Biochemist: The target is the exodeoxyribonuclease 7 small subunit from a Vulcanimicrobiota bacterium, possibly just one domain: MTTRLPQTFEEKLARIDAIVKELEGGTVELQRATELFKEGKVLARQCEALLRTAQEHIDEAAAEPKAGAAAAADSELRDELPF

The starting design is a 94-residue minibinder: SRRESLEEFRRKITEAREDYKDDPGIRELADRLLEFAEKVMNDDDIDEKEAYEAYLELEREARRSGDPSRRARRFLFLAFFPLMDVIIEAASDS

This is the structural model for those sequences.
Amino acid sequence: MTTRLPQTFEEKLARIDAIVKELEGGTVELQRATELFKEGKVLARQCEALLRTAQEHIDEAAAEPKAGAAAAADSELRDELPF
Amino acid sequence: SRRESLEEFRRKITEAREDYKDDPGIRELADRLLEFAEKVMNDDDIDEKEAYEAYLELEREARRSGDPSRRARRFLFLAFFPLMDVIIEAASDS
Repeated sequence: MTTRLPQTFEEKLARIDAIVKELEGGTVELQRATELFKEGKVLARQCEALLRTAQEHIDEAAAEPKAGAAAAADSELRDELPF
Repeated sequence: SRRESLEEFRRKITEAREDYKDDPGIRELADRLLEFAEKVMNDDDIDEKEAYEAYLELEREARRSGDPSRRARRFLFLAFFPLMDVIIEAASDS
């Protein structure tokens, strides 16, 4: 498959899942594993930034209100990044 | 500093443990991660190799207990990169 950089939140999560799967076998050498963890760090920070931007838009709209709807959307995204 | 980073990690894992208290897989992994963080705090000779070996052991334990959910597998990996980051930065930073 083309090795295009993951750009969307979902693509970044899929790459994280692929990294996790690659590591699960225990056959990955330390240097490669370290590089995969560093890649995961970058992806996680990018996902966090995307969530922060989405939260800012929610906060603007929901200075108060149907906090349930905004909270539900935020909760679903947080479940994708449980940390 | 290394200690500050490890204390921040412990706070985040403790918070996640409470947020996902109804997921026994995440709770168990959080407890194991807190144990490992304590070990790292008390032994500054732990390096990337030992951290990677700890990750693999935790992954294997989770699989032996049952098939961990996608959420639990992501949690372990994502939680572990701050620990790995602390260890790597200590090796290259002052």

How does it sit?

Structural biologist: Every structure and binding effect here is computed, not measured. The binder's third and fourth helices lie against the target's helices, meeting hydrophobic residues such as Leu23 and Phe37 and charged ones such as Asp17 and Lys41. The target's tail, ending in Pro82 and Phe83, rests against the binder's first and fourth helices. This design is our initial reference.

Biochemist: What does Phe77 to Ala do in the binder's fourth helix? The ring contacts target Ile16, Ile19, Val20, Leu23, Phe37 and Gly40.

Structural biologist: Predicted affinity falls sharply, and no reliable binding arrangement emerges. A methyl group probably leaves this hydrophobic pocket mostly empty.

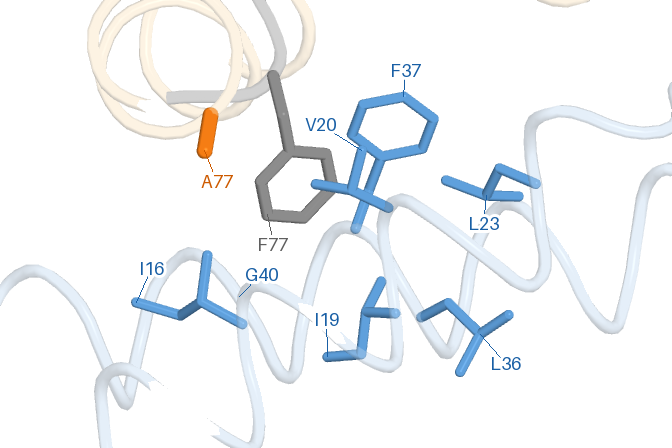
Phe77 to Ala, overlaid on the reference pose near target Ile16, Val20, Leu23 and Phe37, with the old side chain gray, the new one orange and target residues blue. The close-ups each come from a single predicted structure, whose polar contacts are dashed; a bond that most other predictions lack is treated as absent in the text.

Biochemist: And Phe81 to Ala, a turn along, where the ring leans on target Lys41?

Structural biologist: That mutant is expected to be a stronger binder and becomes the reference. Ala81 touches target Phe37 as well as Lys41, and binder Tyr20 gains a hydrogen bond to the backbone of target Leu81. The smaller side chain may let the helices settle together.

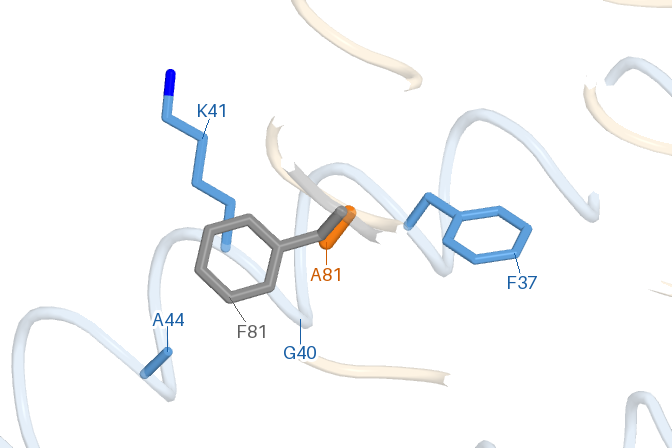
Phe81 to Ala beside target Phe37, Gly40, Lys41 and Ala44.

Biochemist: What about Phe77 to Ala in this background, where the ring also reaches target Leu36?

Structural biologist: It is again strongly disfavored by the calculation, with no dependable pose. Ala81 apparently cannot make up for the vacated pocket.

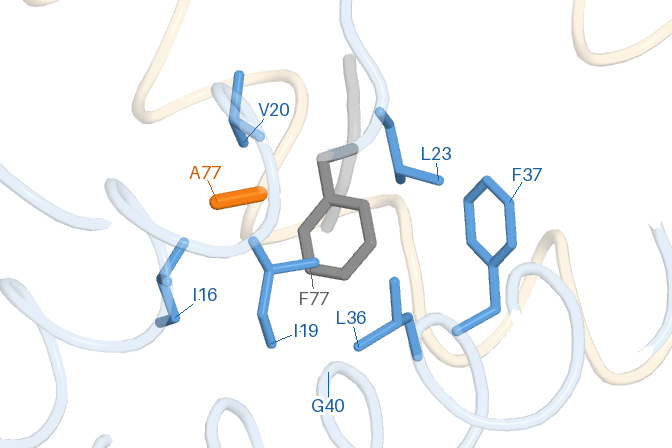
Phe77 to Ala, overlaid on the reference pose among target Ile19, Leu23, Leu36 and Phe37.

Biochemist: Take Lys12 to Pro with Tyr55 to Arg. The lysine touches target Phe83, and the tyrosine lies on target Leu23 and Phe37.

Structural biologist: Predicted affinity drops steeply, and the binder's placement becomes uncertain. Proline could disrupt the first helix, while arginine brings charge to a hydrophobic patch. Either could be responsible.

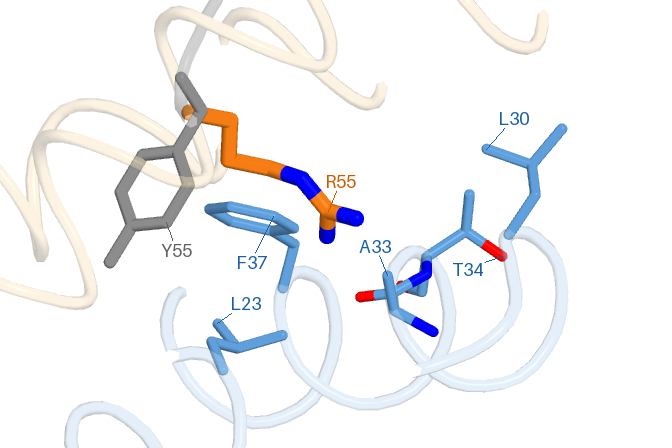
Tyr55 to Arg, overlaid on the reference pose near target Leu23 and Phe37.

Biochemist: How about Arg73 to Ile and Leu78 to Met? Arg73 rests on target Val20, and Leu78 on target Ile16 and Pro82.

Structural biologist: The pair is expected to be a much weaker binder. With no trustworthy pose, the cause is unclear, but both flank binder Phe77 closely and might disturb its seating.

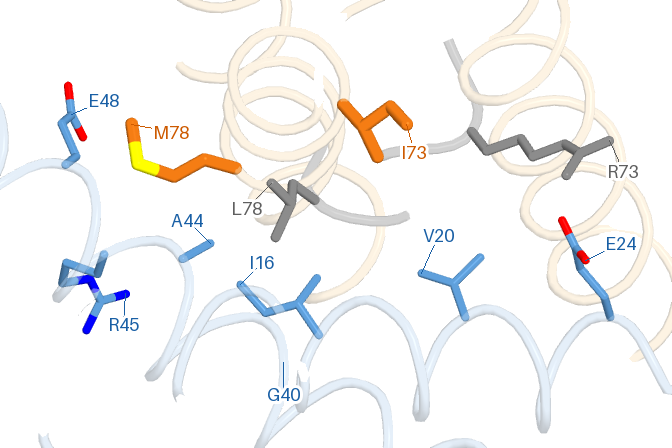
Arg73 to Ile and Leu78 to Met near target Ile16, Val20, Glu24 and Ala44.

Biochemist: Next is Arg63 to Tyr with Arg74 to Lys. Arg63 grazes target Glu24 and Gly25, while Arg74 contacts target Leu13 and forms salt bridges with Asp17 and Glu80.

Structural biologist: The calculation heavily disfavors it and finds no convincing arrangement. Lysine keeps the charge but may not bridge both acids as arginine's broad guanidinium group does. The tyrosine could also contribute.

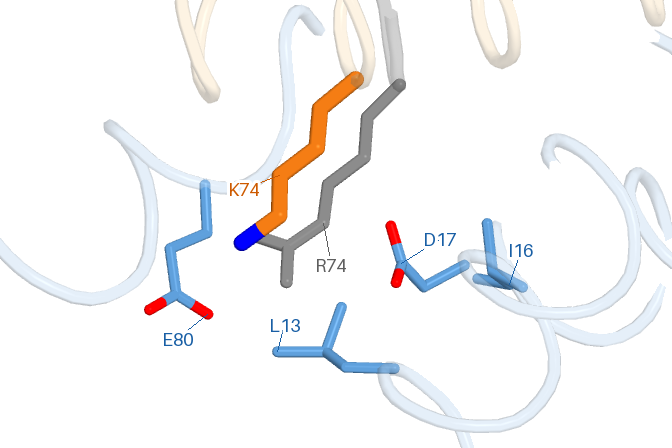
Arg74 to Lys near target Leu13, Asp17 and Glu80.

Biochemist: What of Lys49 to Gln and Glu59 to Ala, in the third helix? Lys49 touches target Leu30, and Glu59 sits against target Glu24.

Structural biologist: Predicted affinity rises, and both mutations join the reference. Gln49 keeps the Leu30 contact, Ala59 only brushes Glu24, and binder Arg73 gains a salt bridge to that glutamate. Relief of repulsion between the acids is a plausible reason, though neither mutation is isolated.

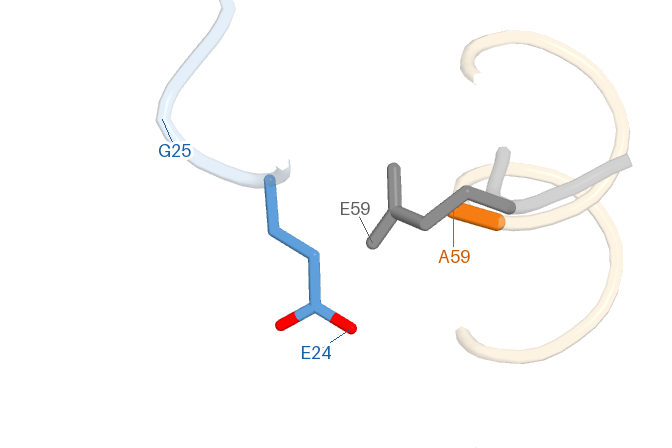
Glu59 to Ala beside target Glu24 and Gly25.

Biochemist: Consider Tyr55 to Leu with Ala81 to Pro. Both old residues touch target Phe37, with Tyr55 also on Leu23 and Ala81 on Lys41.

Structural biologist: This is expected to bind far more weakly, and its pose is unresolved. Leucine may cover the patch less well than a ring, and proline may distort the fourth helix.

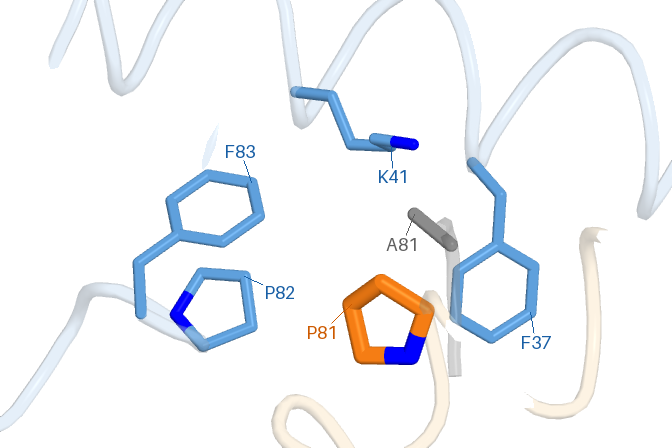
Ala81 to Pro near target Phe37 and Lys41.

Biochemist: And Leu56 to Met with Arg71 to Gln? Leu56 skims target Leu23, and Arg71 lies against target Pro82.

Structural biologist: Predicted affinity falls a long way, leaving no credible pose. Such modest contacts don't explain so large a loss.

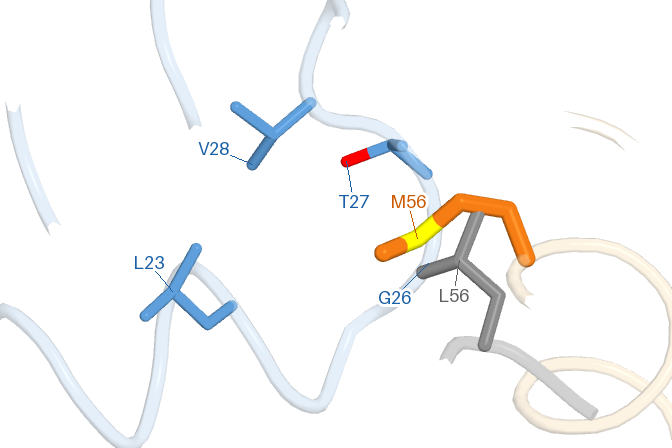
Leu56 to Met near target Leu23, Gly26 and Val28.

Biochemist: What happens with Arg63 to Pro and Leu78 to Tyr? Arg63 hardly reaches target Glu24, while Leu78 contacts target Ile16 and Phe83.

Structural biologist: The mutant is strongly disfavored by the calculation. Pro63 makes no lasting contact. Tyr78 touches target Ala44, Pro82 and Phe83 and hydrogen-bonds to the Ala44 backbone, but binder Phe77 loses target Leu36. The larger ring may shift the packing, or proline may strain the third helix.

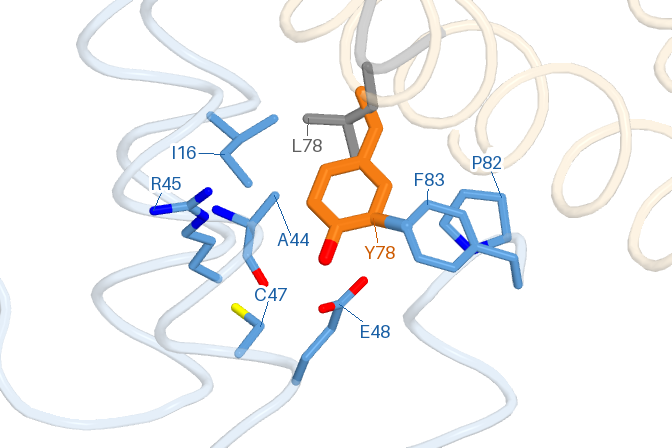
Leu78 to Tyr among target Ile16, Ala44, Pro82 and Phe83.

Biochemist: Suppose we pair Phe77 to Leu with Leu78 to Met. Phe77 fills its pocket, and Leu78 meets target Ile16 and Phe83.

Structural biologist: A much weaker binder is expected. Leu77 retains only target Val20, Met78 just grazes target Leu81 and Pro82, and binder Lys12 and Ile13 lose the tail. Together with the alanine mutants, this suggests the pocket needs a large ring, although Met78 may share the blame.

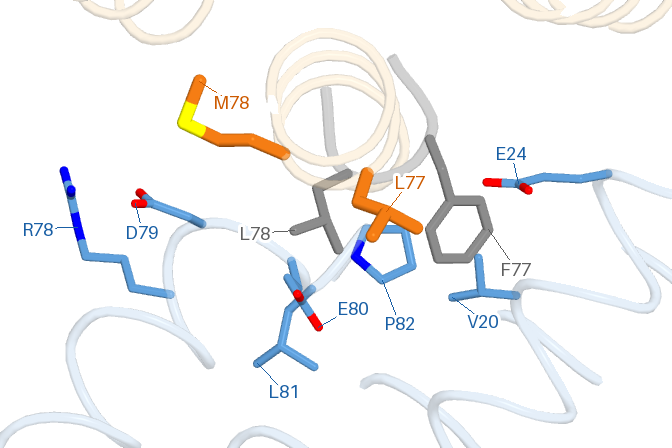
Phe77 to Leu and Leu78 to Met, with the reference binder overlaid on the new pose near target Val20, Leu81 and Pro82.

Biochemist: What about Tyr52 to Phe alone? The tyrosine contacts target Leu23, Val28, Leu30 and Ala33, and hydrogen-bonds to the Val28 backbone.

Structural biologist: Predicted affinity falls. Phe52 keeps that packing but lacks the hydrogen bond, and binder Gln49 loses target Leu30. The hydroxyl probably helps position a ring here against the target's loop.

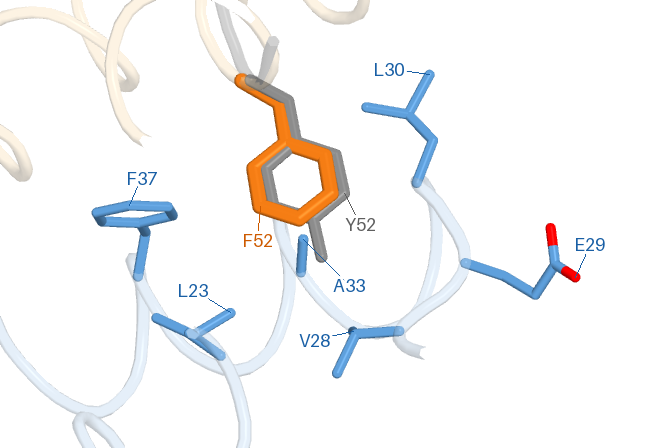
Tyr52 to Phe beside target Leu23, Val28, Leu30 and Ala33.

Biochemist: Then Leu78 to Ile with Ala79 to Glu? Both old residues touch target Phe83, and Leu78 also reaches Ile16.

Structural biologist: The calculation disfavors this by a wide margin and cannot place the binder reliably. Glutamate puts charge beside an aromatic ring, and isoleucine's branching near the backbone may fit the helix poorly.

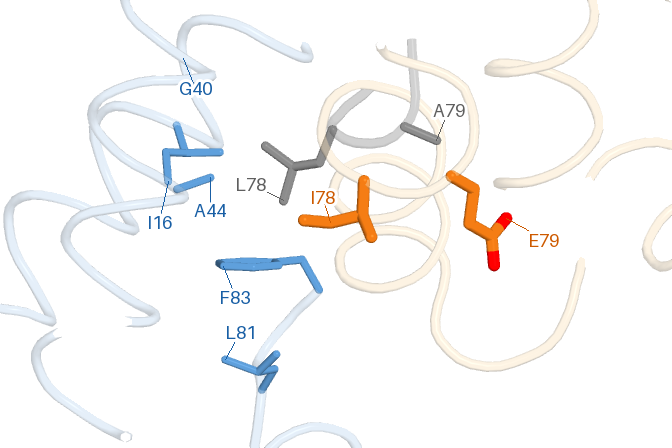
Leu78 to Ile and Ala79 to Glu near target Ile16, Leu81 and Phe83.

Biochemist: How do Tyr20 to Arg and Phe75 to Leu fare? Tyr20, in a loop, touches target Pro82, and Phe75 touches target Phe83.

Structural biologist: The mutant is expected to be a weaker binder. Arg20 finds no stable partner. Leu75 contacts target Pro82 and Phe83, but binder Leu78 and Ala79 lose Phe83, so the tail may be held less snugly.

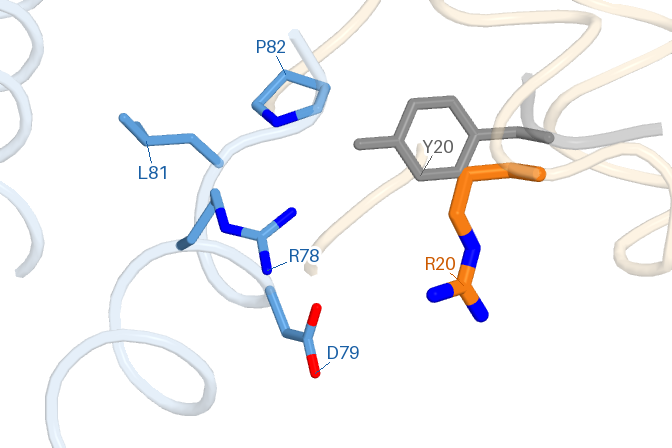
Tyr20 to Arg near target Arg78, Asp79, Leu81 and Pro82.

Biochemist: And Ile13 to Arg with Met84 to Ile? They lie on target Phe83 and Phe37, respectively.

Structural biologist: Predicted affinity is much lower. Ile84 still meets Phe37, but Arg13 has no persistent contact, and binder Phe75 and Ala79 lose Phe83. A charge at 13 may spoil that ring's hydrophobic cradle, though the effects aren't separated.

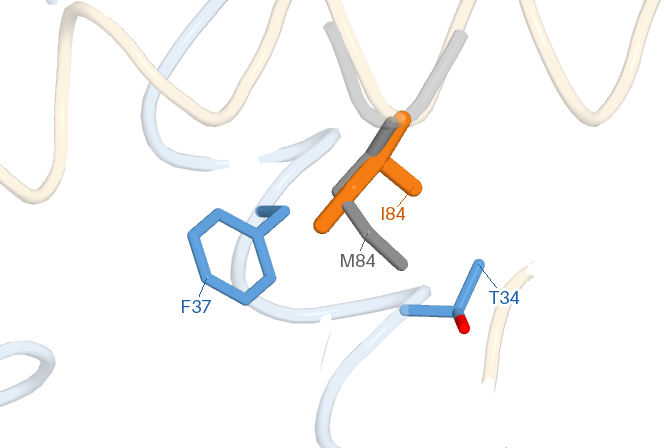
Met84 to Ile beside target Thr34 and Phe37.

Biochemist: Take Asp19 to Glu with Pro82 to Asp. Asp19 has no regular target contact, and the binder's Pro82 only brushes target Phe83.

Structural biologist: This pair is favored by the calculation and becomes the reference. Asp82 forms a salt bridge with target Lys41 and touches Phe83. Glu19 sits near the like-charged target Asp79, but binder Tyr20 gains a hydrogen bond to that residue. The salt bridge and the removal of a helical proline may both help, though credit belongs to the pair.

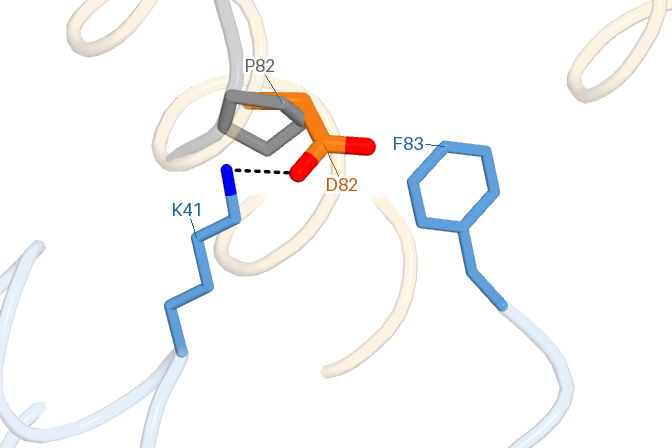
Pro82 to Asp beside target Lys41 and Phe83.

Biochemist: What about Tyr20 to Arg with Tyr52 to Leu? Tyr20 now touches target Asp79 and Pro82, hydrogen-bonding to the former. Tyr52 has added target Phe37 to its earlier contacts.

Structural biologist: Predicted affinity is about unchanged, so the reference stays. Arg20 makes a salt bridge with target Asp79 and hydrogen bonds to the backbone of Arg78, Asp79 and Leu81. Leu52 keeps only target Leu30 and Ala33. Gains at the tail may offset those losses. Arg20 made no such bonds in its earlier mutant, so its value seems to depend on context.

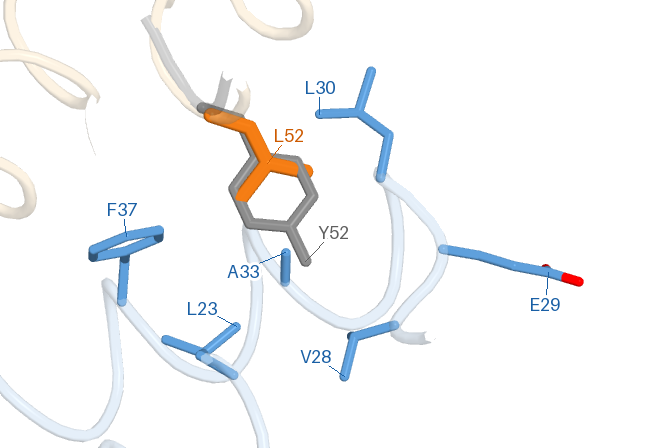
Tyr52 to Leu near target Leu23, Val28, Leu30 and Ala33.

Biochemist: And Ala79 to Ile with Asp82 to Ser? Both old residues touch target Phe83, and Asp82 pairs with target Lys41.

Structural biologist: Predicted affinity declines. Neither new residue holds a target contact, and binder Phe9, Lys12 and Ile13 lose Phe83. Serine cannot make the salt bridge, and isoleucine may crowd out the tail.

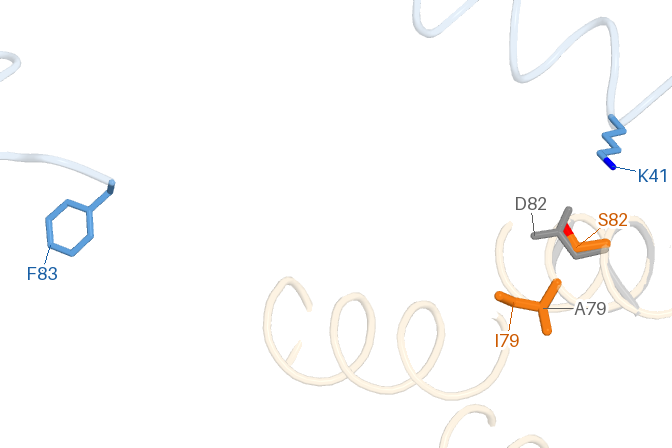
Ala79 to Ile and Asp82 to Ser near target Lys41 and Phe83.

Biochemist: Which design comes out best overall?

Structural biologist: The one carrying Asp19 to Glu, Lys49 to Gln, Glu59 to Ala, Phe81 to Ala and Pro82 to Asp. It has a confidently modelled interface and is expected to be a much stronger binder than the start. Its sequence is: SRRESLEEFRRKITEAREEYKDDPGIRELADRLLEFAEKVMNDDDIDEQEAYEAYLELAREARRSGDPSRRARRFLFLAFADLMDVIIEAASDS

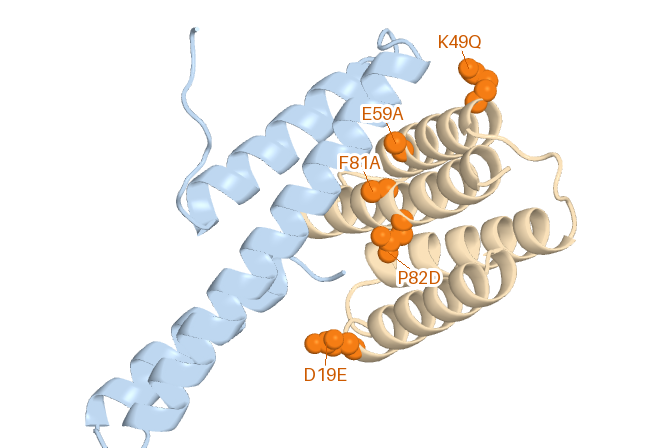
The final complex, with the target pale blue, the binder pale orange and side chains that differ from the start as orange spheres.

Biochemist: So what does this target want from a binder?

Structural biologist: Most clearly, the predictions favor a large ring at binder position 77, in the pocket lined by target Ile16, Val20, Leu23 and Phe37. They also prefer alanine to phenylalanine at 81, and tyrosine to phenylalanine at 52, where the hydroxyl can reach the target's backbone.

The remaining evidence comes from paired mutations and is less certain. It favors keeping binder Tyr55 and Leu78, and a hydrophobic cradle for target Phe83 made of Ile13, Phe75 and a small Ala79. Around these, charges should complement the target: binder Arg74 for target Asp17 and Glu80, binder Arg73 for target Glu24, and binder Asp82 and Asp85 for target Lys41. The predictions argue against an acid facing target Glu24, new charges on the hydrophobic patches, and new prolines within the binder's helices.